The target is a CatB-related O-acetyltransferase from Nevskiales, and the sequence shown may be a single domain of it. The binding site combined strands and loops near its N terminus with a strand region toward its C terminus.

Target sequence: MVTTLGHDVWVGAGAFIRRGVTVGDGAIVAAHAVVTKDVPPYSIVVGNPARVLRLRTRETLIERLLALQWWRFDLTPHKADLDFTNLPACVETLEARLAQNQLQLLTPPTWQLTRANGRFSSQALSQPLYS

Starting design, a 68-residue minibinder: NVMGNPAVAFVAQLNQALDQGPVRVSDRQLRRAQRVLRRMLRDPAIRDPEDRAIVREHLRVLREILSQ

A model of the two together, with the target as the first chain:
Amino acid sequence: MVTTLGHDVWVGAGAFIRRGVTVGDGAIVAAHAVVTKDVPPYSIVVGNPARVLRLRTRETLIERLLALQWWRFDLTPHKADLDFTNLPACVETLEARLAQNQLQLLTPPTWQLTRANGRFSSQALSQPLYS
Amino acid sequence: NVMGNPAVAFVAQLNQALDQGPVRVSDRQLRRAQRVLRRMLRDPAIRDPEDRAIVREHLRVLREILSQ
Repeated sequence: MVTTLGHDVWVGAGAFIRRGVTVGDGAIVAAHAVVTKDVPPYSIVVGNPARVLRLRTRETLIERLLALQWWRFDLTPHKADLDFTNLPACVETLEARLAQNQLQLLTPPTWQLTRANGRFSSQALSQPLYS
Repeated sequence: NVMGNPAVAFVAQLNQALDQGPVRVSDRQLRRAQRVLRRMLRDPAIRDPEDRAIVREHLRVLREILSQ
């Protein structure tokens, strides 16, 4: 049983995530939430047991964010043109730049981490955290 | 108090999850948390020695993970 923290995930102070849960990309786990089941992408979960309070944004935009998987790209040269308080505009800009081959892959590793006998070990994964 | 900071909370939850078993996580999130924690140690508004010790301990954990 492997716990998975997706890309762009926020976990609030004092939250508990049960072993083997997948916290989907872009999800927010509220402070003190007790997560016993998988958290859908771009959802906000609260409470004990945690339940979906709402989505971070509209479902159609979530679909585009998940298709884009913006965390794959080096956004440093594009930051001046991205205002993350306006997600629809960000997605439109990034989709246009992808279509014009203006986004460079960052290829950050994804890790499986273990701790045994007080020592950490890490293994690079050959595939995304989940598909 | 610094325990409410998103980077501190993320590292605390990563630690707690690692106590239960293996964890899958992106390098991007680990490095983002590291950058925030480093910035906190340079922030003159964070003066409480206990708060600074908390930030240093969480940063130490990230450095150990990333140095593998």

All structures and binding effects described here were computed, and none was measured.

The binder had three helices, with a short strand between the first and second. The first helix lay along the target's N-terminal segment and reached target R115. The strand ran between target T3 and L5 on one side and target W111 and L113 on the other, making backbone hydrogen bonds to both. Below, residues belong to the binder unless assigned to the target, and the starting design served as the first running best.

Our model suggested that D27E did not affect recognition of the target. At the start of the second helix, D27 hydrogen-bonded to target W111 and the backbone of target P109, and packed against both. The longer glutamate gave up the packing on the tryptophan but kept the hydrogen bonds, which may have been what mattered. The running best stayed unchanged.

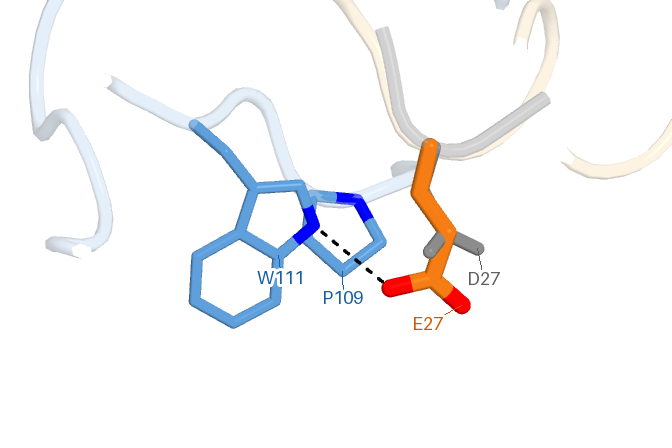
D27E beside target P109 and W111, with the old side chain gray, the new one orange and target residues blue. The close-ups each come from a single predicted structure, whose polar contacts are dashed; only those that persist from model to model count as bonds in the text.

L30K/E64P, when placed in the running best, shifted predicted binding sharply downward, leaving no reliable bound structure. L30 in the second helix only grazed target W111, while E64 in the third rested on target F120. Proline disrupts helices, and lysine may have put charge where the fold needed a hydrophobic residue, so either could have been responsible.

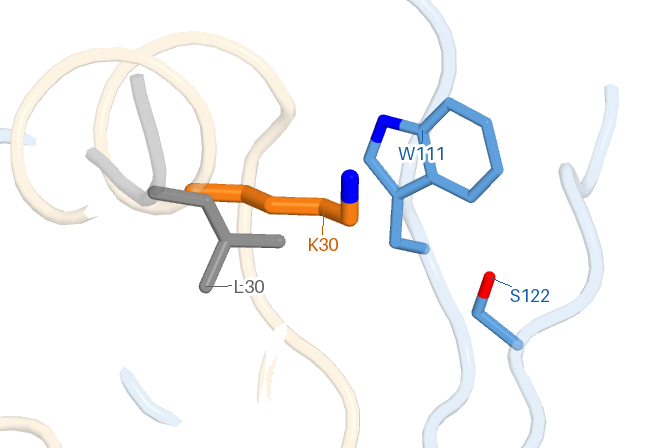
L30K with target W111 and S122.

For L14W/Q20F, the computed verdict was a severely impaired binder that could not be placed with confidence. In the first helix, L14 had packed against target L113, and Q20 had lain on target F16 and R19 while hydrogen-bonding to the nearby backbone. Tryptophan may have crowded the interface, and a phenylalanine side chain cannot replace such bonds.

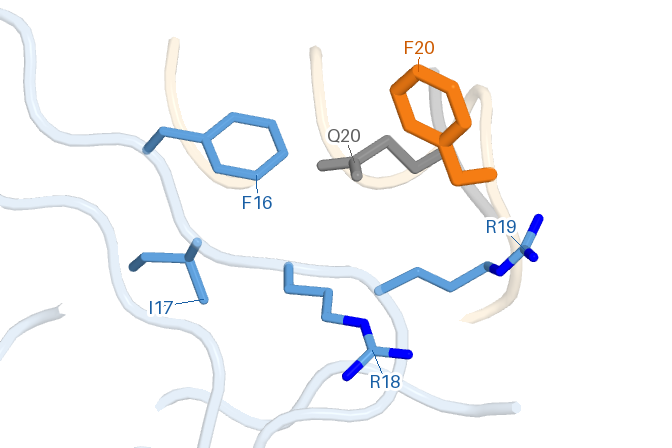
Q20F with target F16, I17, R18 and R19.

P6M/P22L was flagged for a steep fall in predicted affinity, and its placement was uncertain. P6 had touched target W10, and P22, in the loop before the strand, had sat against target V2 and Q112. Proline restricts the backbone, so the pair may have loosened a useful local shape.

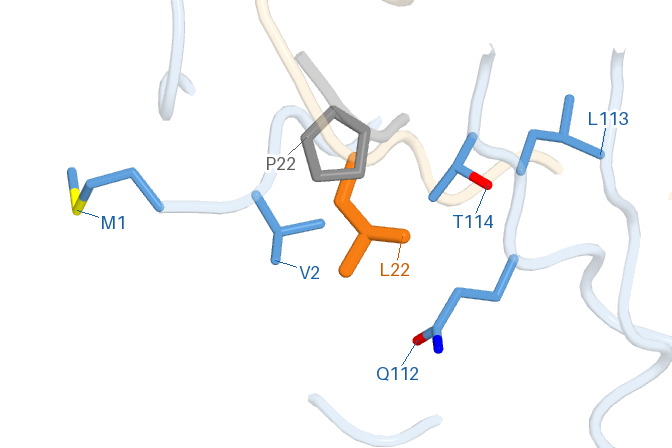
P22L with target M1, V2, Q112, L113 and T114.

With V25F, the complex was expected to form far less readily, and no dependable structure emerged. The strand residue V25 had paired its backbone with target W111 and packed on target L113. This single edit suggested that an aromatic ring was too bulky to fit while the strands stayed paired.

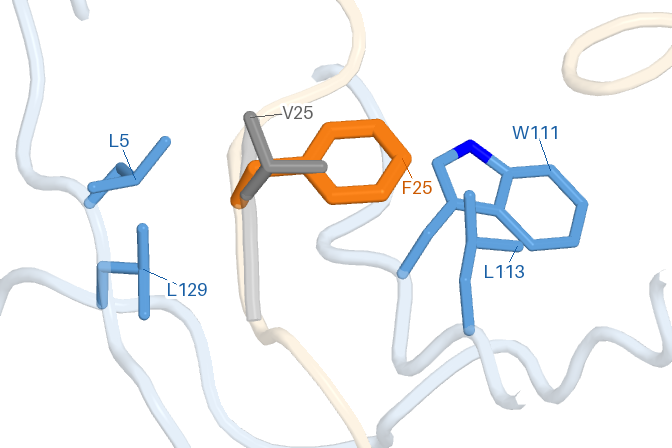
V25F with target L5, W111, L113 and L129.

Judged against the running best, N15M/E57F conferred essentially no change in predicted binding and was not kept. N15 in the first helix had hydrogen-bonded to target R115, which methionine merely brushed. Neither residue at position 57 made steady target contact. The asparagine's bonds seemed dispensable, although a new bond from Q68 to the backbone of target F120 may have compensated.

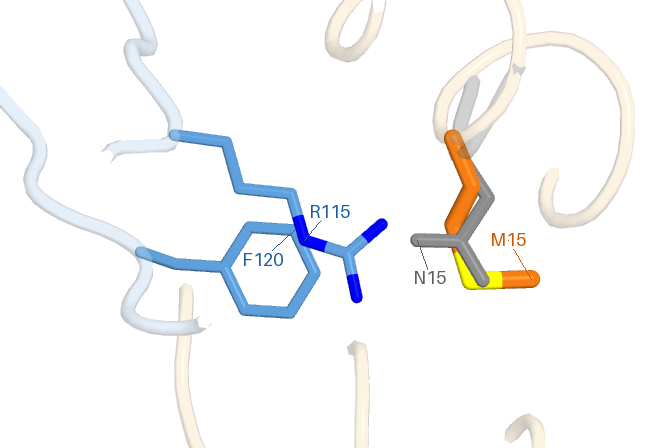
N15M with target R115 and F120.

The model suggested that R24H/D27H greatly hindered recognition, yielding no trustworthy complex. R24 in the strand had packed against target V2, T4, Q112, L125 and L129 and hydrogen-bonded to target Q112. Histidine lacks arginine's reach and probably could not cover that surface, but the loss of aspartate beside target W111 could also have contributed.

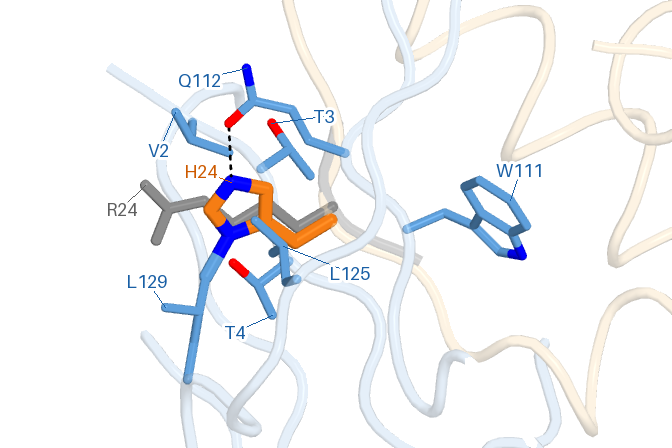
R24H with target V2, T3, T4, W111, Q112, L125 and L129.

Placed in the running best, A17M/V25I shifted predicted binding favorably and became the new running best. A17 in the first helix had made no steady target contact, whereas methionine reached target L5 and I17. I25 kept the backbone pairing and the contact with target L113, and also touched target L5. F10 gained packing on target W10 and V11, though L14 and Q16 lost contacts. Together, the edits appeared to fill hydrophobic space without the bulk of phenylalanine at position 25.

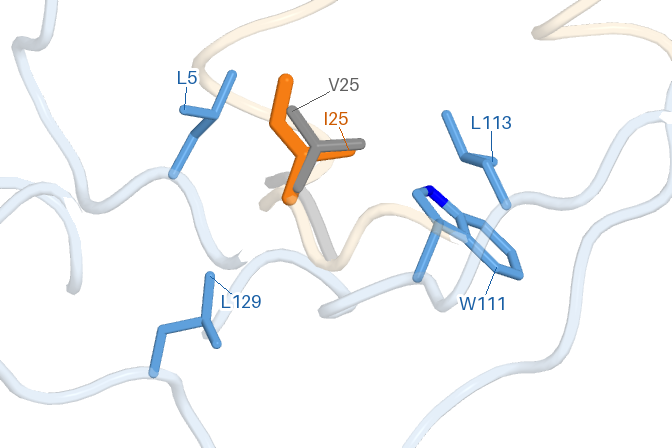
V25I with target L5, W111, L113 and L129.

The predicted verdict on V23N/D27F was a much poorer binder, with no credible bound arrangement. V23 had packed on target L5 and paired with the backbone of target L113. Asparagine is polar and less suited to strands, while phenylalanine removed the carboxylate beside target W111. Their effects could not be separated.

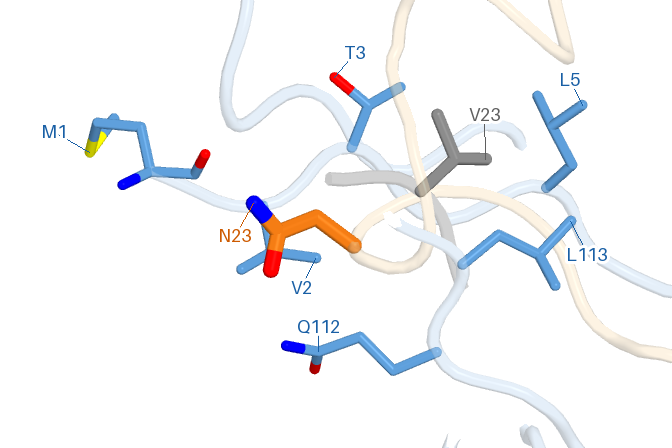
V23N, laid onto the earlier design's pose, with target V2, T3, L5, Q112 and L113.

For P22I/I25V, predicted affinity went down. I22 retained the proline's contacts and added target T114, and V25 touched the same residues as I25 had. Farther away, F10 lost target W10 and V11, and Q13 lost its packing on target G14. The cost may therefore have come from a shift of the first helix.

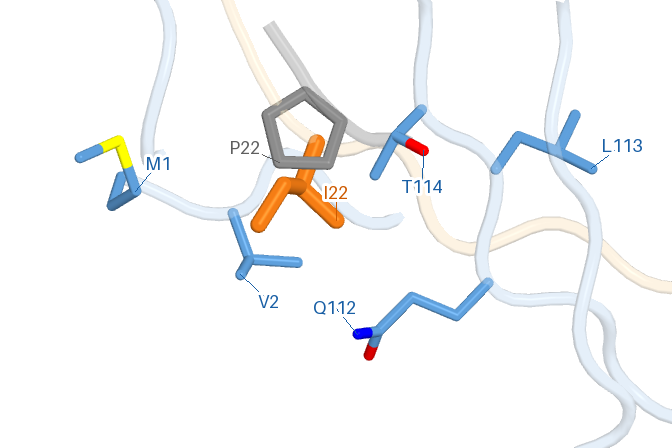
P22I with target M1, V2, Q112, L113 and T114.

If the binder carried P6Q/R28K, its complex was expected to form about as readily, and the running best stood. Glutamine still lay against target W10. In the second helix, lysine matched arginine in bonding to the backbone of target W71 and F73 and packing on target W71 and P108. Either long, positive side chain apparently served there.

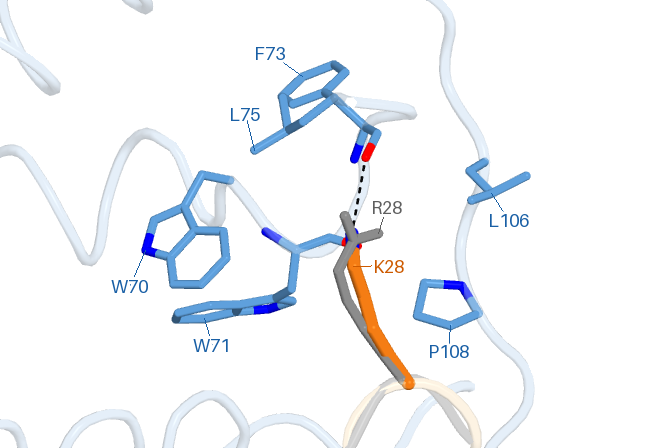
R28K with target W70, W71, F73, L75, L106 and P108.

Against the running best, V23M/E64D conferred greatly diminished binding in the prediction. M23 kept the valine's contacts and added target T3, and D64 still rested on target F120. F10 again lost target W10 and V11, but the contacts did not explain so large a drop.

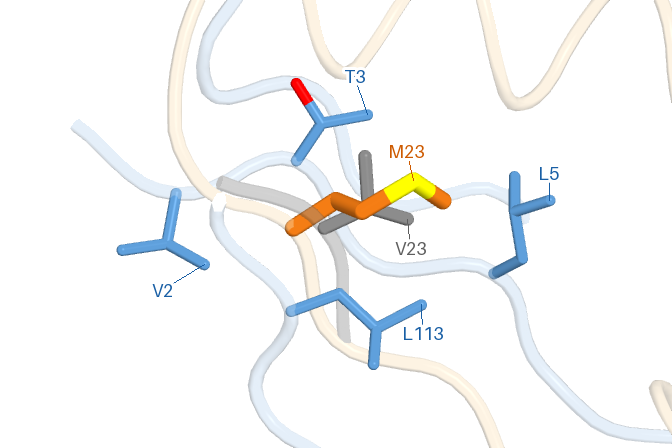
V23M with target V2, T3, L5 and L113.

Our model indicated that F10M/E64R hindered recognition. The F10 ring in the first helix had packed against target L5, W10 and V11, whereas methionine only skimmed that patch. R64 still touched target F120, but R32 lost its salt bridge to target D8 and its bond to the backbone of target V9. Losing the broad aromatic face was a plausible cause, although the charge reversal could also have mattered.

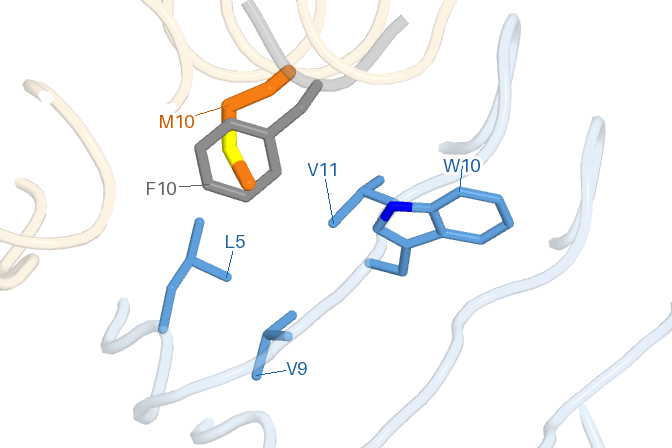
F10M with target L5, V9, W10 and V11.

V36M, introduced into the running best, moved predicted binding in a favorable direction and was carried forward. Valine in the second helix had no steady target contact, but methionine packed on target W10, which F10 ceased to touch. As the only edit, it earned the credit, probably because a long, flexible, nonpolar side chain suited the indole ring.

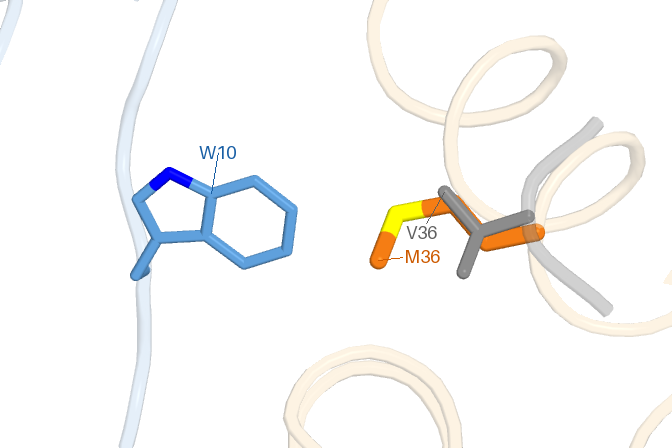
V36M with target W10.

The computed verdict for N5D was an equivalent binder, and the edit was not retained. Neither asparagine nor aspartate at this loop position contacted the target steadily, so the added charge seemed to have little to act on.

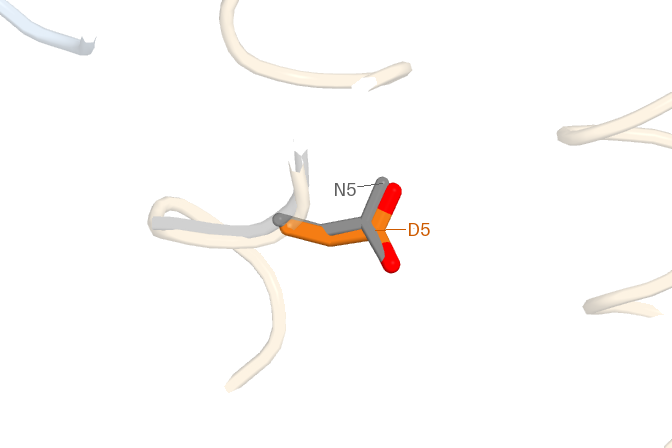
N5D, with no target residue close enough to be drawn.

With Q20R, predicted affinity stayed flat and the running best was unchanged. Arginine kept the packing on target F16, lost contact with target R19 and hydrogen-bonded to the backbone of target I17. The exchange looked roughly even, suggesting that this position accepted more than one long polar side chain.

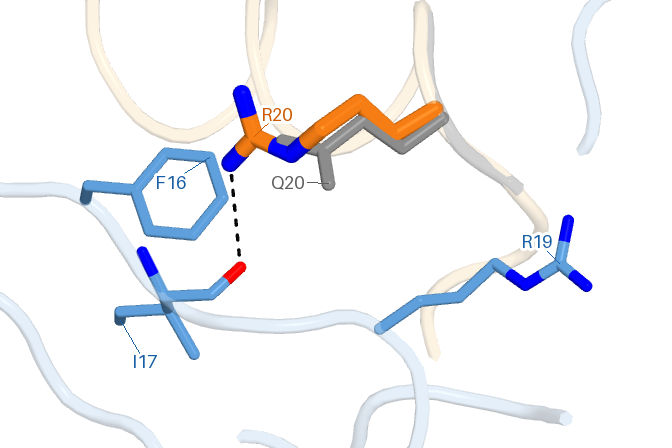
Q20R with target F16, I17 and R19.

Given P22A/L30F, the complex was predicted to form much less readily. Alanine preserved the proline's contacts, and F30 packed on target L113, where leucine had made only slight contact. However, A9, F10 and Q13 lost interactions with target G12, L5 and G14, respectively. A more flexible loop or the added bulk may have displaced the first helix.

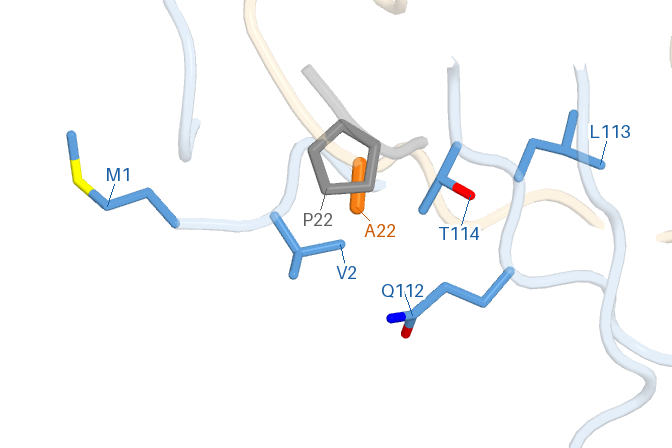
P22A with target M1, V2, Q112, L113 and T114.

Judged against the running best, N15I/L18I conferred improved predicted binding and took its place. In the first helix, I15 exchanged a hydrogen bond with target R115 for packing on target F120. I18 kept the leucine's contacts with target L113, T114 and F120 and added target R115. E64 and I65 also gained hydrogen bonds to target F120 and S122, respectively. The pair plausibly fitted more closely around the target's phenylalanine.

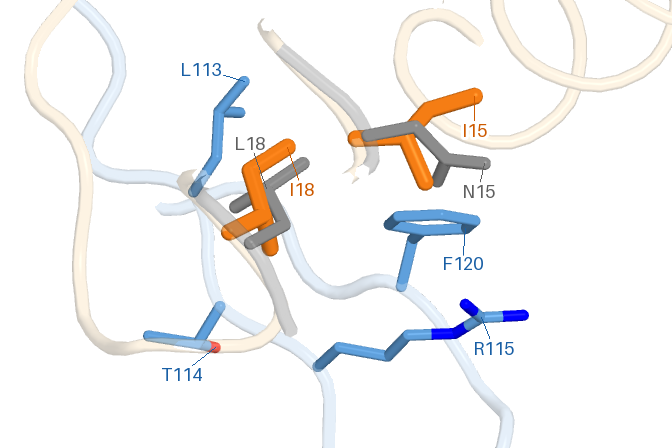
N15I/L18I with target L113, T114, R115 and F120.

The model suggested that I18L/M36R weakened recognition, so it was set aside. L18 no longer packed on target R115, while R36 still lay on target W10 but brought a charge to it. P22 and R28 also lost packing on target T114 and P108, respectively. Neither edit could be blamed alone.

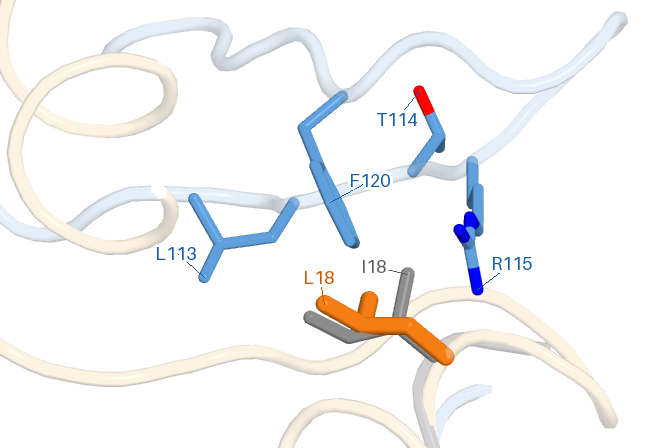
I18L with target L113, T114, R115 and F120.

The best design overall carried N15I/A17M/L18I/V25I/V36M. It was predicted to bind far better than the start, with a confidently modelled interface.

Final sequence: NVMGNPAVAFVAQLIQMIDQGPVRISDRQLRRAQRMLRRMLRDPAIRDPEDRAIVREHLRVLREILSQ

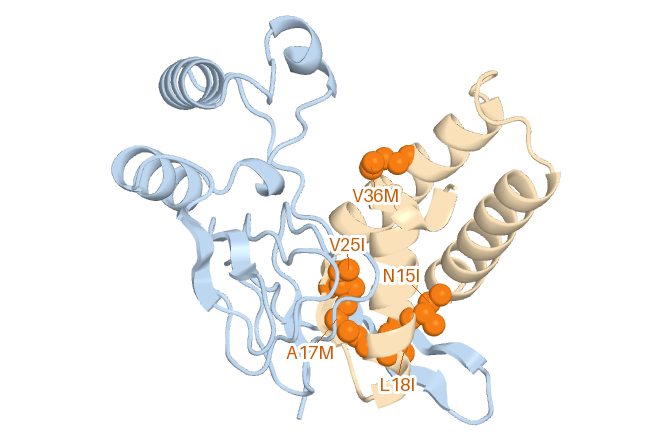
The final complex, with the target pale blue, the binder pale orange and the side chains that differ from the start shown as orange spheres.

The predictions favored a binder whose strand, at positions 22 to 25, paired with the backbone of target T3, L5, W111 and L113. They favored V23 and I25 there, with P22 leading in and the long R24 stretching across to target L125 and L129. Around the strand, they favored hydrophobic side chains: F10 and M17 near target L5, isoleucines at 15 and 18 against target F120, and M36 on target W10. Polar positions allowed some choice, with aspartate or glutamate at 27, arginine or lysine at 28, and glutamine or arginine at 20. D19 and R32 supplied salt bridges to target R115 and D8, though neither was edited.

The clearest thing to avoid was an aromatic ring at position 25. Every design that replaced P22, V23, L30 or E64 was also predicted to bind worse, but those edits always came in pairs, so they argued for caution without establishing which residue was essential.